Mutating a nanobody against an HPr domain-containing protein

The target, an HPr domain-containing protein: MGSDESRYRCPLRIVNRLGLHARAAARFATAAGEYEAEVTVHFGGHSANGKSIMGLMMLAAGQGSDLELVIEGADAEQALESIQALVADGFGEAD

The starting nanobody: QVQLQESGGGLVQAGGSLRLSCAASGRTSSISAMGWFRQAPGKEREFVATISWSGGSTYYTDSVKGRFTISRDNAKNTVYLQMNSLKPDDTAVYYCAARIIEKGGPPEYLVGEYWGQGTQVTVSS

Here is the predicted structure of the unmutated complex.
Amino acid sequence: MGSDESRYRCPLRIVNRLGLHARAAARFATAAGEYEAEVTVHFGGHSANGKSIMGLMMLAAGQGSDLELVIEGADAEQALESIQALVADGFGEAD
Amino acid sequence: QVQLQESGGGLVQAGGSLRLSCAASGRTSSISAMGWFRQAPGKEREFVATISWSGGSTYYTDSVKGRFTISRDNAKNTVYLQMNSLKPDDTAVYYCAARIIEKGGPPEYLVGEYWGQGTQVTVSS
């Protein structure tokens, strides 16, 4: 039996002052890593594996950056919900 | 396609409570989550809480955990924010937001969002 795998494309905005720096990238990658789905992040014509801390940092996405999240897999909707909330919360950073 | 209308804001003394409501209308069948954001004078808009529409999972920013409760009434397409033990730092315009998923689109689903106009909450010391 094949399974239905959903693919989602979601705009994200970086809201924390330091942007997608080391701690934020680590929190992003950890959240994405909880899921089997493939997670890809696009910014500025470049893309990164959302489960790779270094890949995410190399996007150089600062505060106010508009990213595009692409998630694909059987648990993609759950991954989307978790990642969206984390990013909207500024990765838990007070500023 | 989706319109959001907040209500329930007002002036309250520190330690008090308020309940905010946000009713969604229009193309509501695509809603996948609803939530609340707030913006204090001179500050950027910040996330407060979200609730998943089908599963009811919740997420709260740290500063409101234990004091605020988000809930939903799917039949009325309405989300609520029960705010207890209010502090002056909670003073802000509170915005309702809805996340939608386009489930009949091309080979992939598109995720979007809609915003309400906001409701003022003022907590006096």

The site has two parts. The binder's CDR3 loop pairs backbone to backbone with a target strand running from S6 to P11. Beside it, a target helix presents A85, A88 and D89 to the binder's F37, F47, Y59 and T61. All structures and binding outcomes here are computed predictions, not measurements.

1. Binder E108 forms salt bridges with target R7 and R9, and binder L110 rests against that same R9. Is E108->R with L110->Y likely to harm binding? Yes, likely very harmful. The model finds no reliable pose. Placing an arginine beside two others probably turns attraction into repulsion, though the bulkier tyrosine may share the blame.

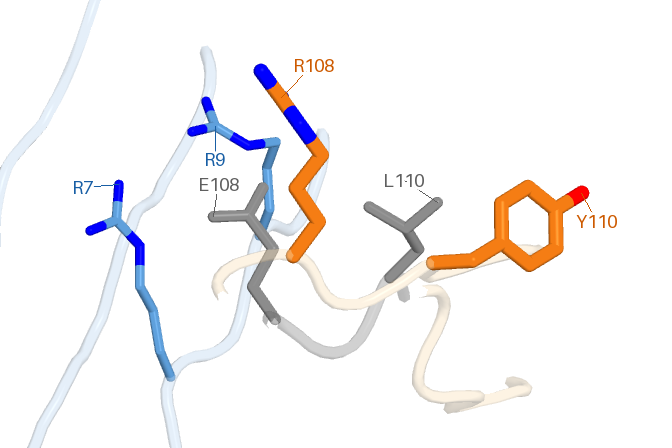
E108->R and L110->Y overlaid on the earlier pose, with old side chains gray, new ones orange, and target R7 and R9 blue. Only one of the repeated predictions is pictured each time, with dashes for its possible hydrogen bonds; a bond that most other predictions lack is treated as absent in the text.

2. Binder K103 has no steady target contact, while E108 pairs with the two target arginines. Would a variant with K103->W and E108->D lose its grip? Yes, its predicted grip loosens greatly. No dependable complex emerges. The large tryptophan may disturb CDR3, or the shorter acid may reach its partners poorly.

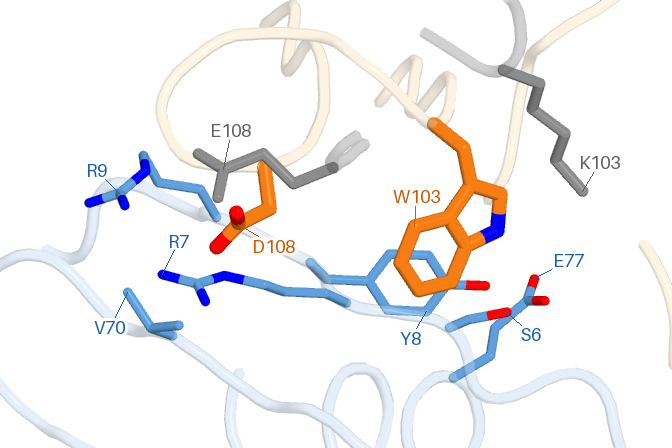
K103->W and E108->D overlaid on the earlier pose, near target R7, Y8 and R9.

3. Binder P107 makes no lasting contact, unlike its salt-bridging neighbor E108. Is P107->N with E108->D predicted to improve on the starting design? Yes, it is an improvement, and both mutations are kept. N107 touches target E5 and makes a backbone hydrogen bond with target R7, while D108 bridges only to target R9. Proline lacks a backbone NH and restricts the chain, so replacing it may extend the strand pairing, although neither mutation is tested alone.

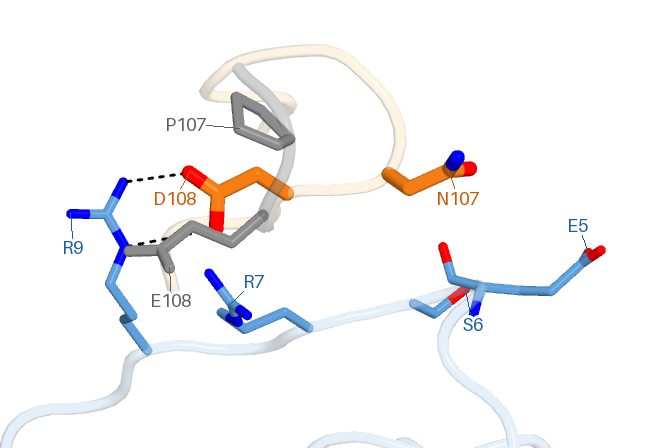
P107->N and E108->D near target E5, R7 and R9, with the old binder overlaid on the new pose.

4. Binder S32, in CDR1, only grazes E77 and E81 on the target helix. Does S32->H make a weaker binder? No, predicted binding is about unchanged, and the mutation is not kept. Histidine lies against both glutamates, but binder V111 loses contact with target Y8, so gain and loss may cancel.

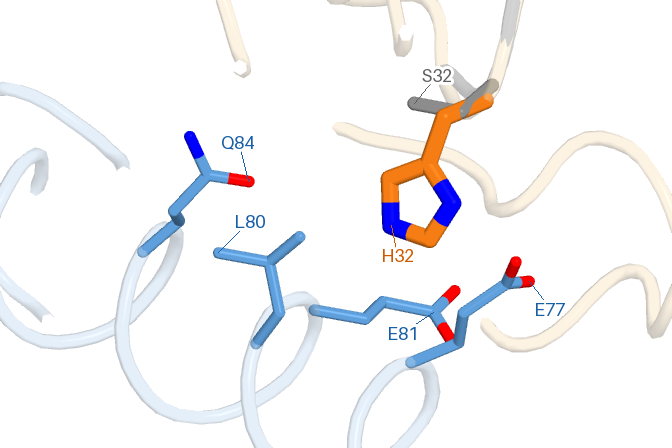
S32->H beside target E77, L80, E81 and Q84.

5. Binder D108 holds a salt bridge to target R9. Is D108->W likely to hurt binding? Yes, likely by a wide margin. The binder can no longer be placed with confidence. Tryptophan removes the negative charge and adds bulk, a seemingly poor trade beside a strand bearing two arginines.

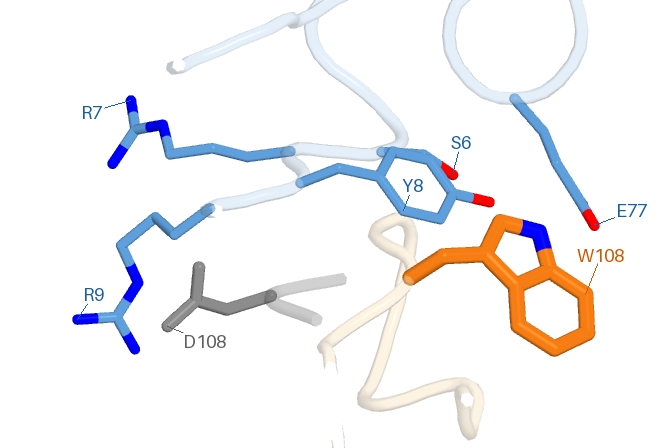
D108->W overlaid on the earlier pose, near target R7, Y8 and R9.

6. Binder V111 nestles among target Y8, R9, C10 and L80, its backbone hydrogen-bonded to that of R9. Would V111->Q loosen the binder's hold? Yes, the modelled hold is far looser. There is no trustworthy pose to inspect, but a longer, polar side chain probably suits this largely hydrophobic spot badly.

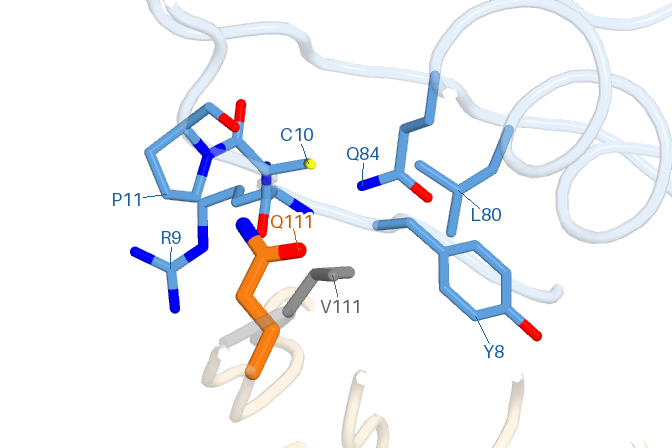
V111->Q overlaid on the earlier pose, among target Y8, C10 and L80.

7. Binder D108 pairs with target R9, and V111 sits between the target's strand and helix. Is D108->N with V111->I predicted to beat the best design so far? No, it is a large step backward. Both changes look conservative, yet the pose becomes uncertain. The lost charge, the extra carbon at position 111, or both could be responsible.

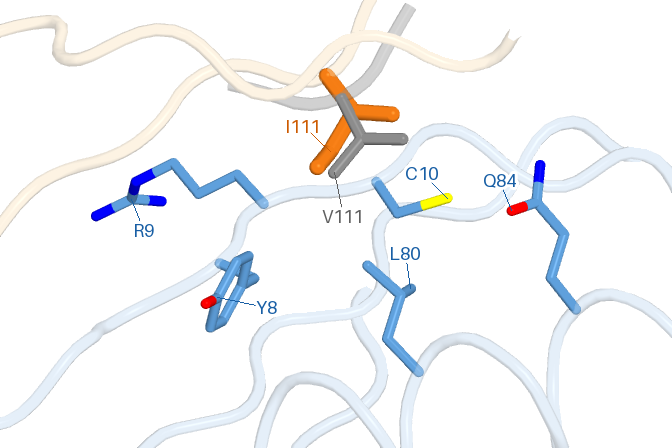
V111->I among target Y8, R9, C10 and L80.

8. Binder S52, in CDR2, lightly brushes target E81. Does S52->R weaken binding? Yes, it is predicted to be much weaker. Arginine gains a salt bridge to target E81 and a hydrogen bond to the backbone of target Q78, but the binder shifts position. Making room for the long side chain may cost more than these bonds return.

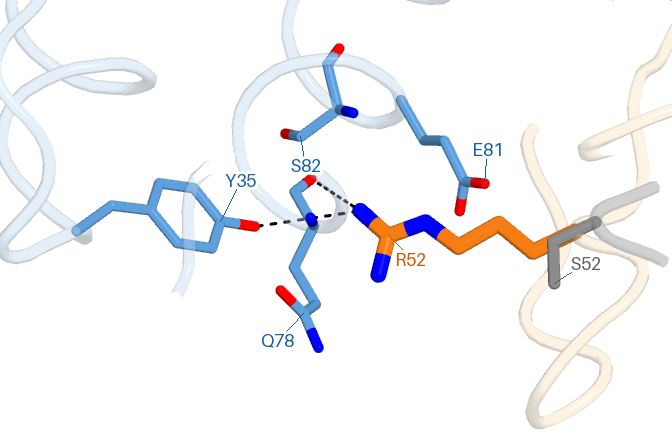
S52->R near target Y35, Q78, E81 and S82.

9. Binder S32 still skims target E77 and E81, and G55 in CDR2 has no regular partner. Is S32->H with G55->S likely to be harmful? No, likely beneficial, and both are carried forward. H32 hydrogen-bonds to both glutamates and touches target L80, while binder S52 gains a hydrogen bond to target E81. Since S32->H alone is neutral, G55->S makes the difference here. S55 has no steady contact itself, so it may act by shaping CDR2.

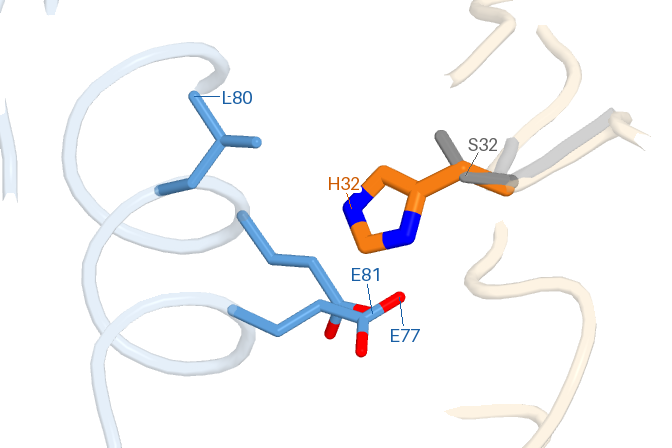
S32->H beside target E77, L80 and E81.

10. Binder H32 hydrogen-bonds to target E77 and E81, and binder S52 also bonds to the latter. Would H32->D with S52->E cost the binder its grip? Yes, its grip is expected to slacken sharply. No convincing pose remains. Two new acids would face two target glutamates, making charge repulsion the likely cause.

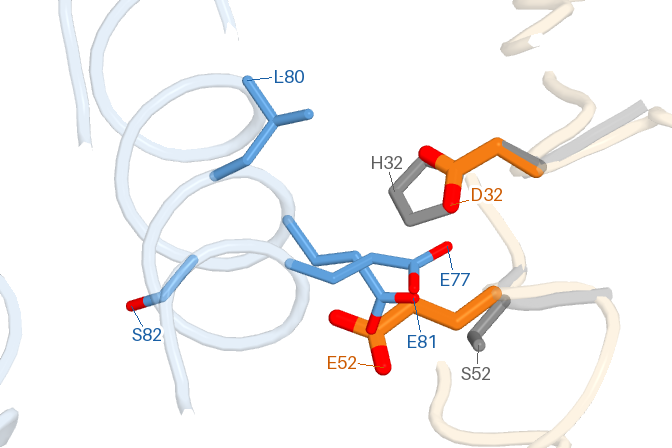
H32->D and S52->E overlaid on the earlier pose, near target E77 and E81.

11. Binder V111 now touches target R9, C10 and L80. Is V111->F predicted to be an improvement? No, it is a big step back. Phenylalanine keeps the backbone bond to target R9 and contacts target Y8, C10 and L80, though it no longer lies against R9. These similar contacts do not explain so large a drop, but the ring may be too big to fit comfortably.

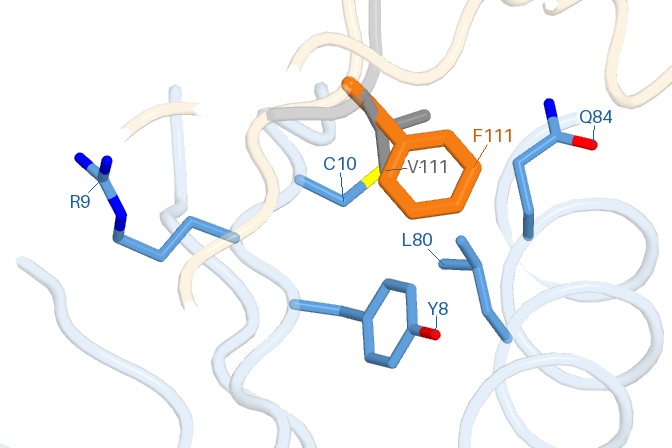
V111->F among target Y8, R9, C10 and L80.

12. Binder R99 leans on target Q84, while binder N107 now touches target D4 and bonds to the backbone of target R7. Does R99->F with N107->G make a weaker binder? Yes, a far weaker one in the prediction. The Q84 contact and backbone bond survive, but the D4 contact goes, as does the packing of binder V111 against target R9. Glycine may loosen the loop, or losing arginine's charge may matter near the acidic helix.

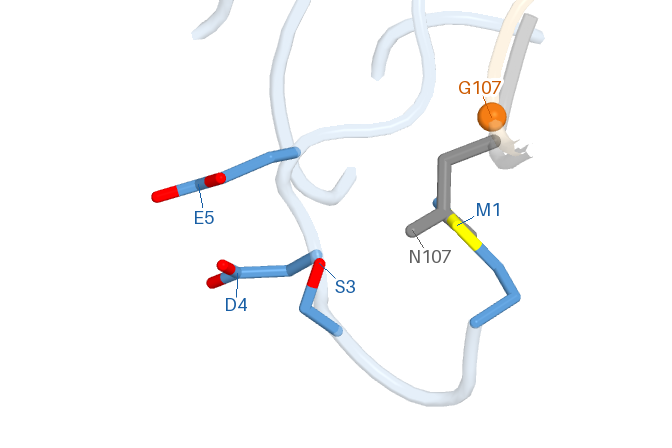
N107->G near target M1, S3, D4 and E5.

13. Binder N107 and V111 make backbone bonds to target R7 and R9, respectively. Is N107->E with V111->Y likely to damage binding? Yes, likely severely. The model cannot settle on a pose. Glutamate may be repelled by target D4 and E5, and tyrosine may be oversized for position 111.

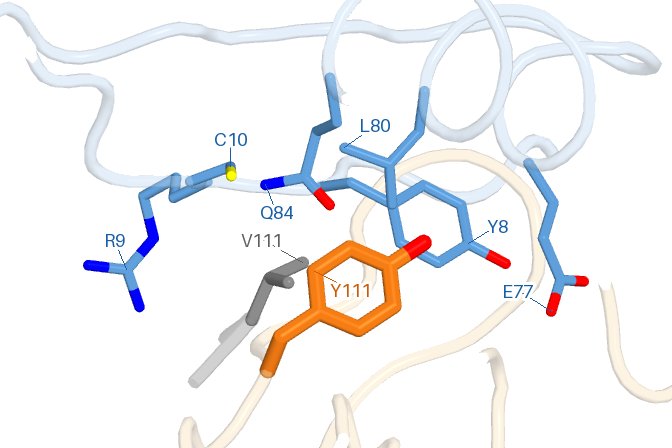
V111->Y overlaid on the earlier pose, among target Y8, C10 and L80.

14. Binder R99 contacts target Q84, and binder Y109 lies against target S6 and Y8 while pairing with the strand's backbone. Would a variant with R99->K and Y109->E hold the target less tightly? Yes, its computed hold is much poorer. Its placement is unreliable. Losing the aromatic packing is a plausible cause, though lysine may also be an inadequate substitute for arginine.

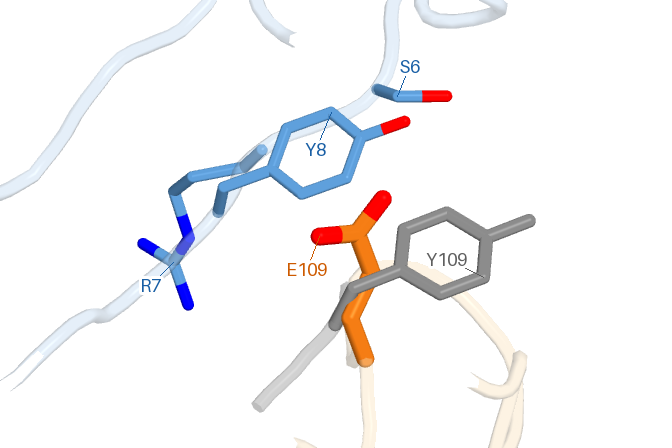
Y109->E overlaid on the earlier pose, beside target S6, R7 and Y8.

15. Binder Y59 covers target A85 and D89, hydrogen-bonding to the latter, and binder R99 meets target Q84. Is Y59->L with R99->I predicted to improve on the best design so far? No, it falls far behind. No clear binding arrangement appears. Leucine cannot supply tyrosine's hydrogen bond and isoleucine lacks arginine's reach and charge, so either could undermine the helix contacts.

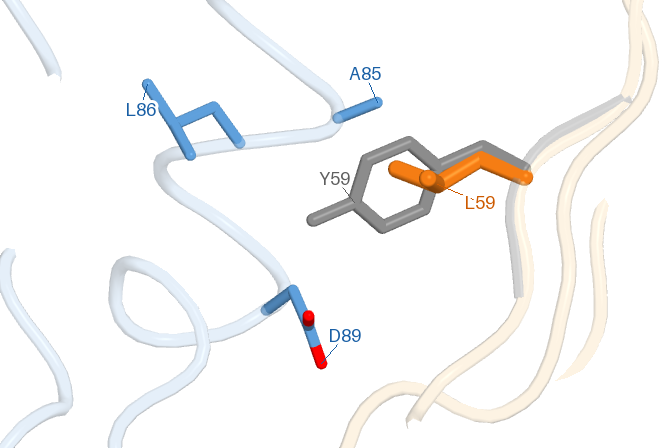
Y59->L overlaid on the earlier pose, beside target A85, L86 and D89.

16. Binder I101, in CDR3, touches target Y8 and E77. Does I101->L make the binder weaker? No, it is predicted to be stronger, and the mutation stays. Leucine touches only target Y8, and binder V111 stops packing against target R9, so the contacts do not explain the gain. Moving the side chain's branch away from the backbone may let the loop sit more easily.

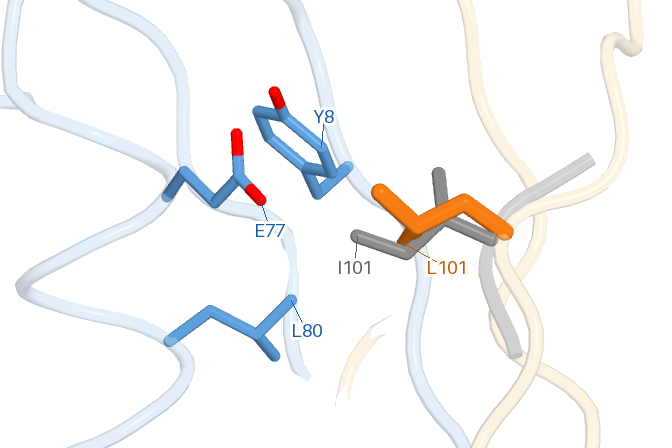
I101->L near target Y8, E77 and L80.

17. Binder Y109 rests on target S6 and Y8 and bonds to the backbone of target R7 and R9, with binder L110 also against R9. Is Y109->W with L110->G likely to be harmful? Yes, likely very much so. The binder moves: W109 meets target S47 instead, G110 has no stable contact, and binder H32 loses its hydrogen bond to target E77. A larger ring, a more flexible backbone, or both may undo the strand pairing.

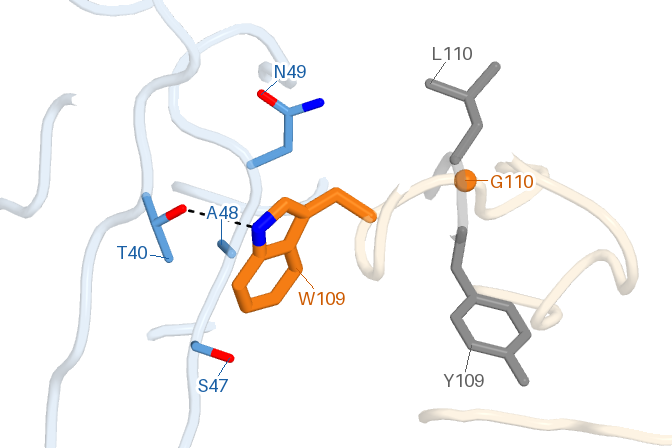
Y109->W and L110->G near target T40, S47, A48 and N49, with the old binder overlaid on the new pose.

The best design overall comes from trial 16. It carries S32->H, G55->S, I101->L, P107->N and E108->D, and is predicted to bind far better than the start, with a confidently modelled interface.

Its sequence: QVQLQESGGGLVQAGGSLRLSCAASGRTSSIHAMGWFRQAPGKEREFVATISWSSGSTYYTDSVKGRFTISRDNAKNTVYLQMNSLKPDDTAVYYCAARILEKGGPNDYLVGEYWGQGTQVTVSS

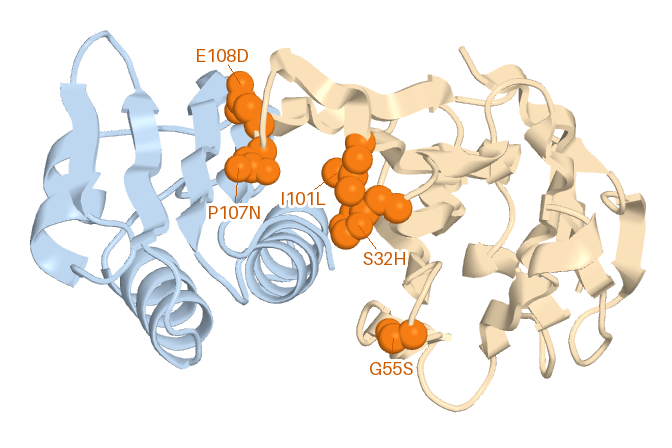
The final complex, with the target pale blue, the binder pale orange, and side chains that differ from the start as orange spheres.

The predictions favor a CDR3 that pairs with the target strand through the backbones of binder positions 107, 109 and 111. Along that stretch they favor asparagine at 107, an acid at 108 for target R9, tyrosine at 109, leucine at 110, and a compact hydrophobic valine at 111 against target C10 and L80. Leucine is preferred to isoleucine at binder position 101, beside target Y8.

On the helix, they favor neutral hydrogen-bonding groups facing the target's acids: binder H32 and S52 for target E77 and E81, with serine at binder position 55, and binder Y59 and T61 for target D89. Binder R99 contacts target Q84 but is never changed alone, and binder F37 and F47 cover target A88 but go untested. The predictions argue against losing the acid at 108, enlarging 111, putting arginine at 52, or setting like charges face to face.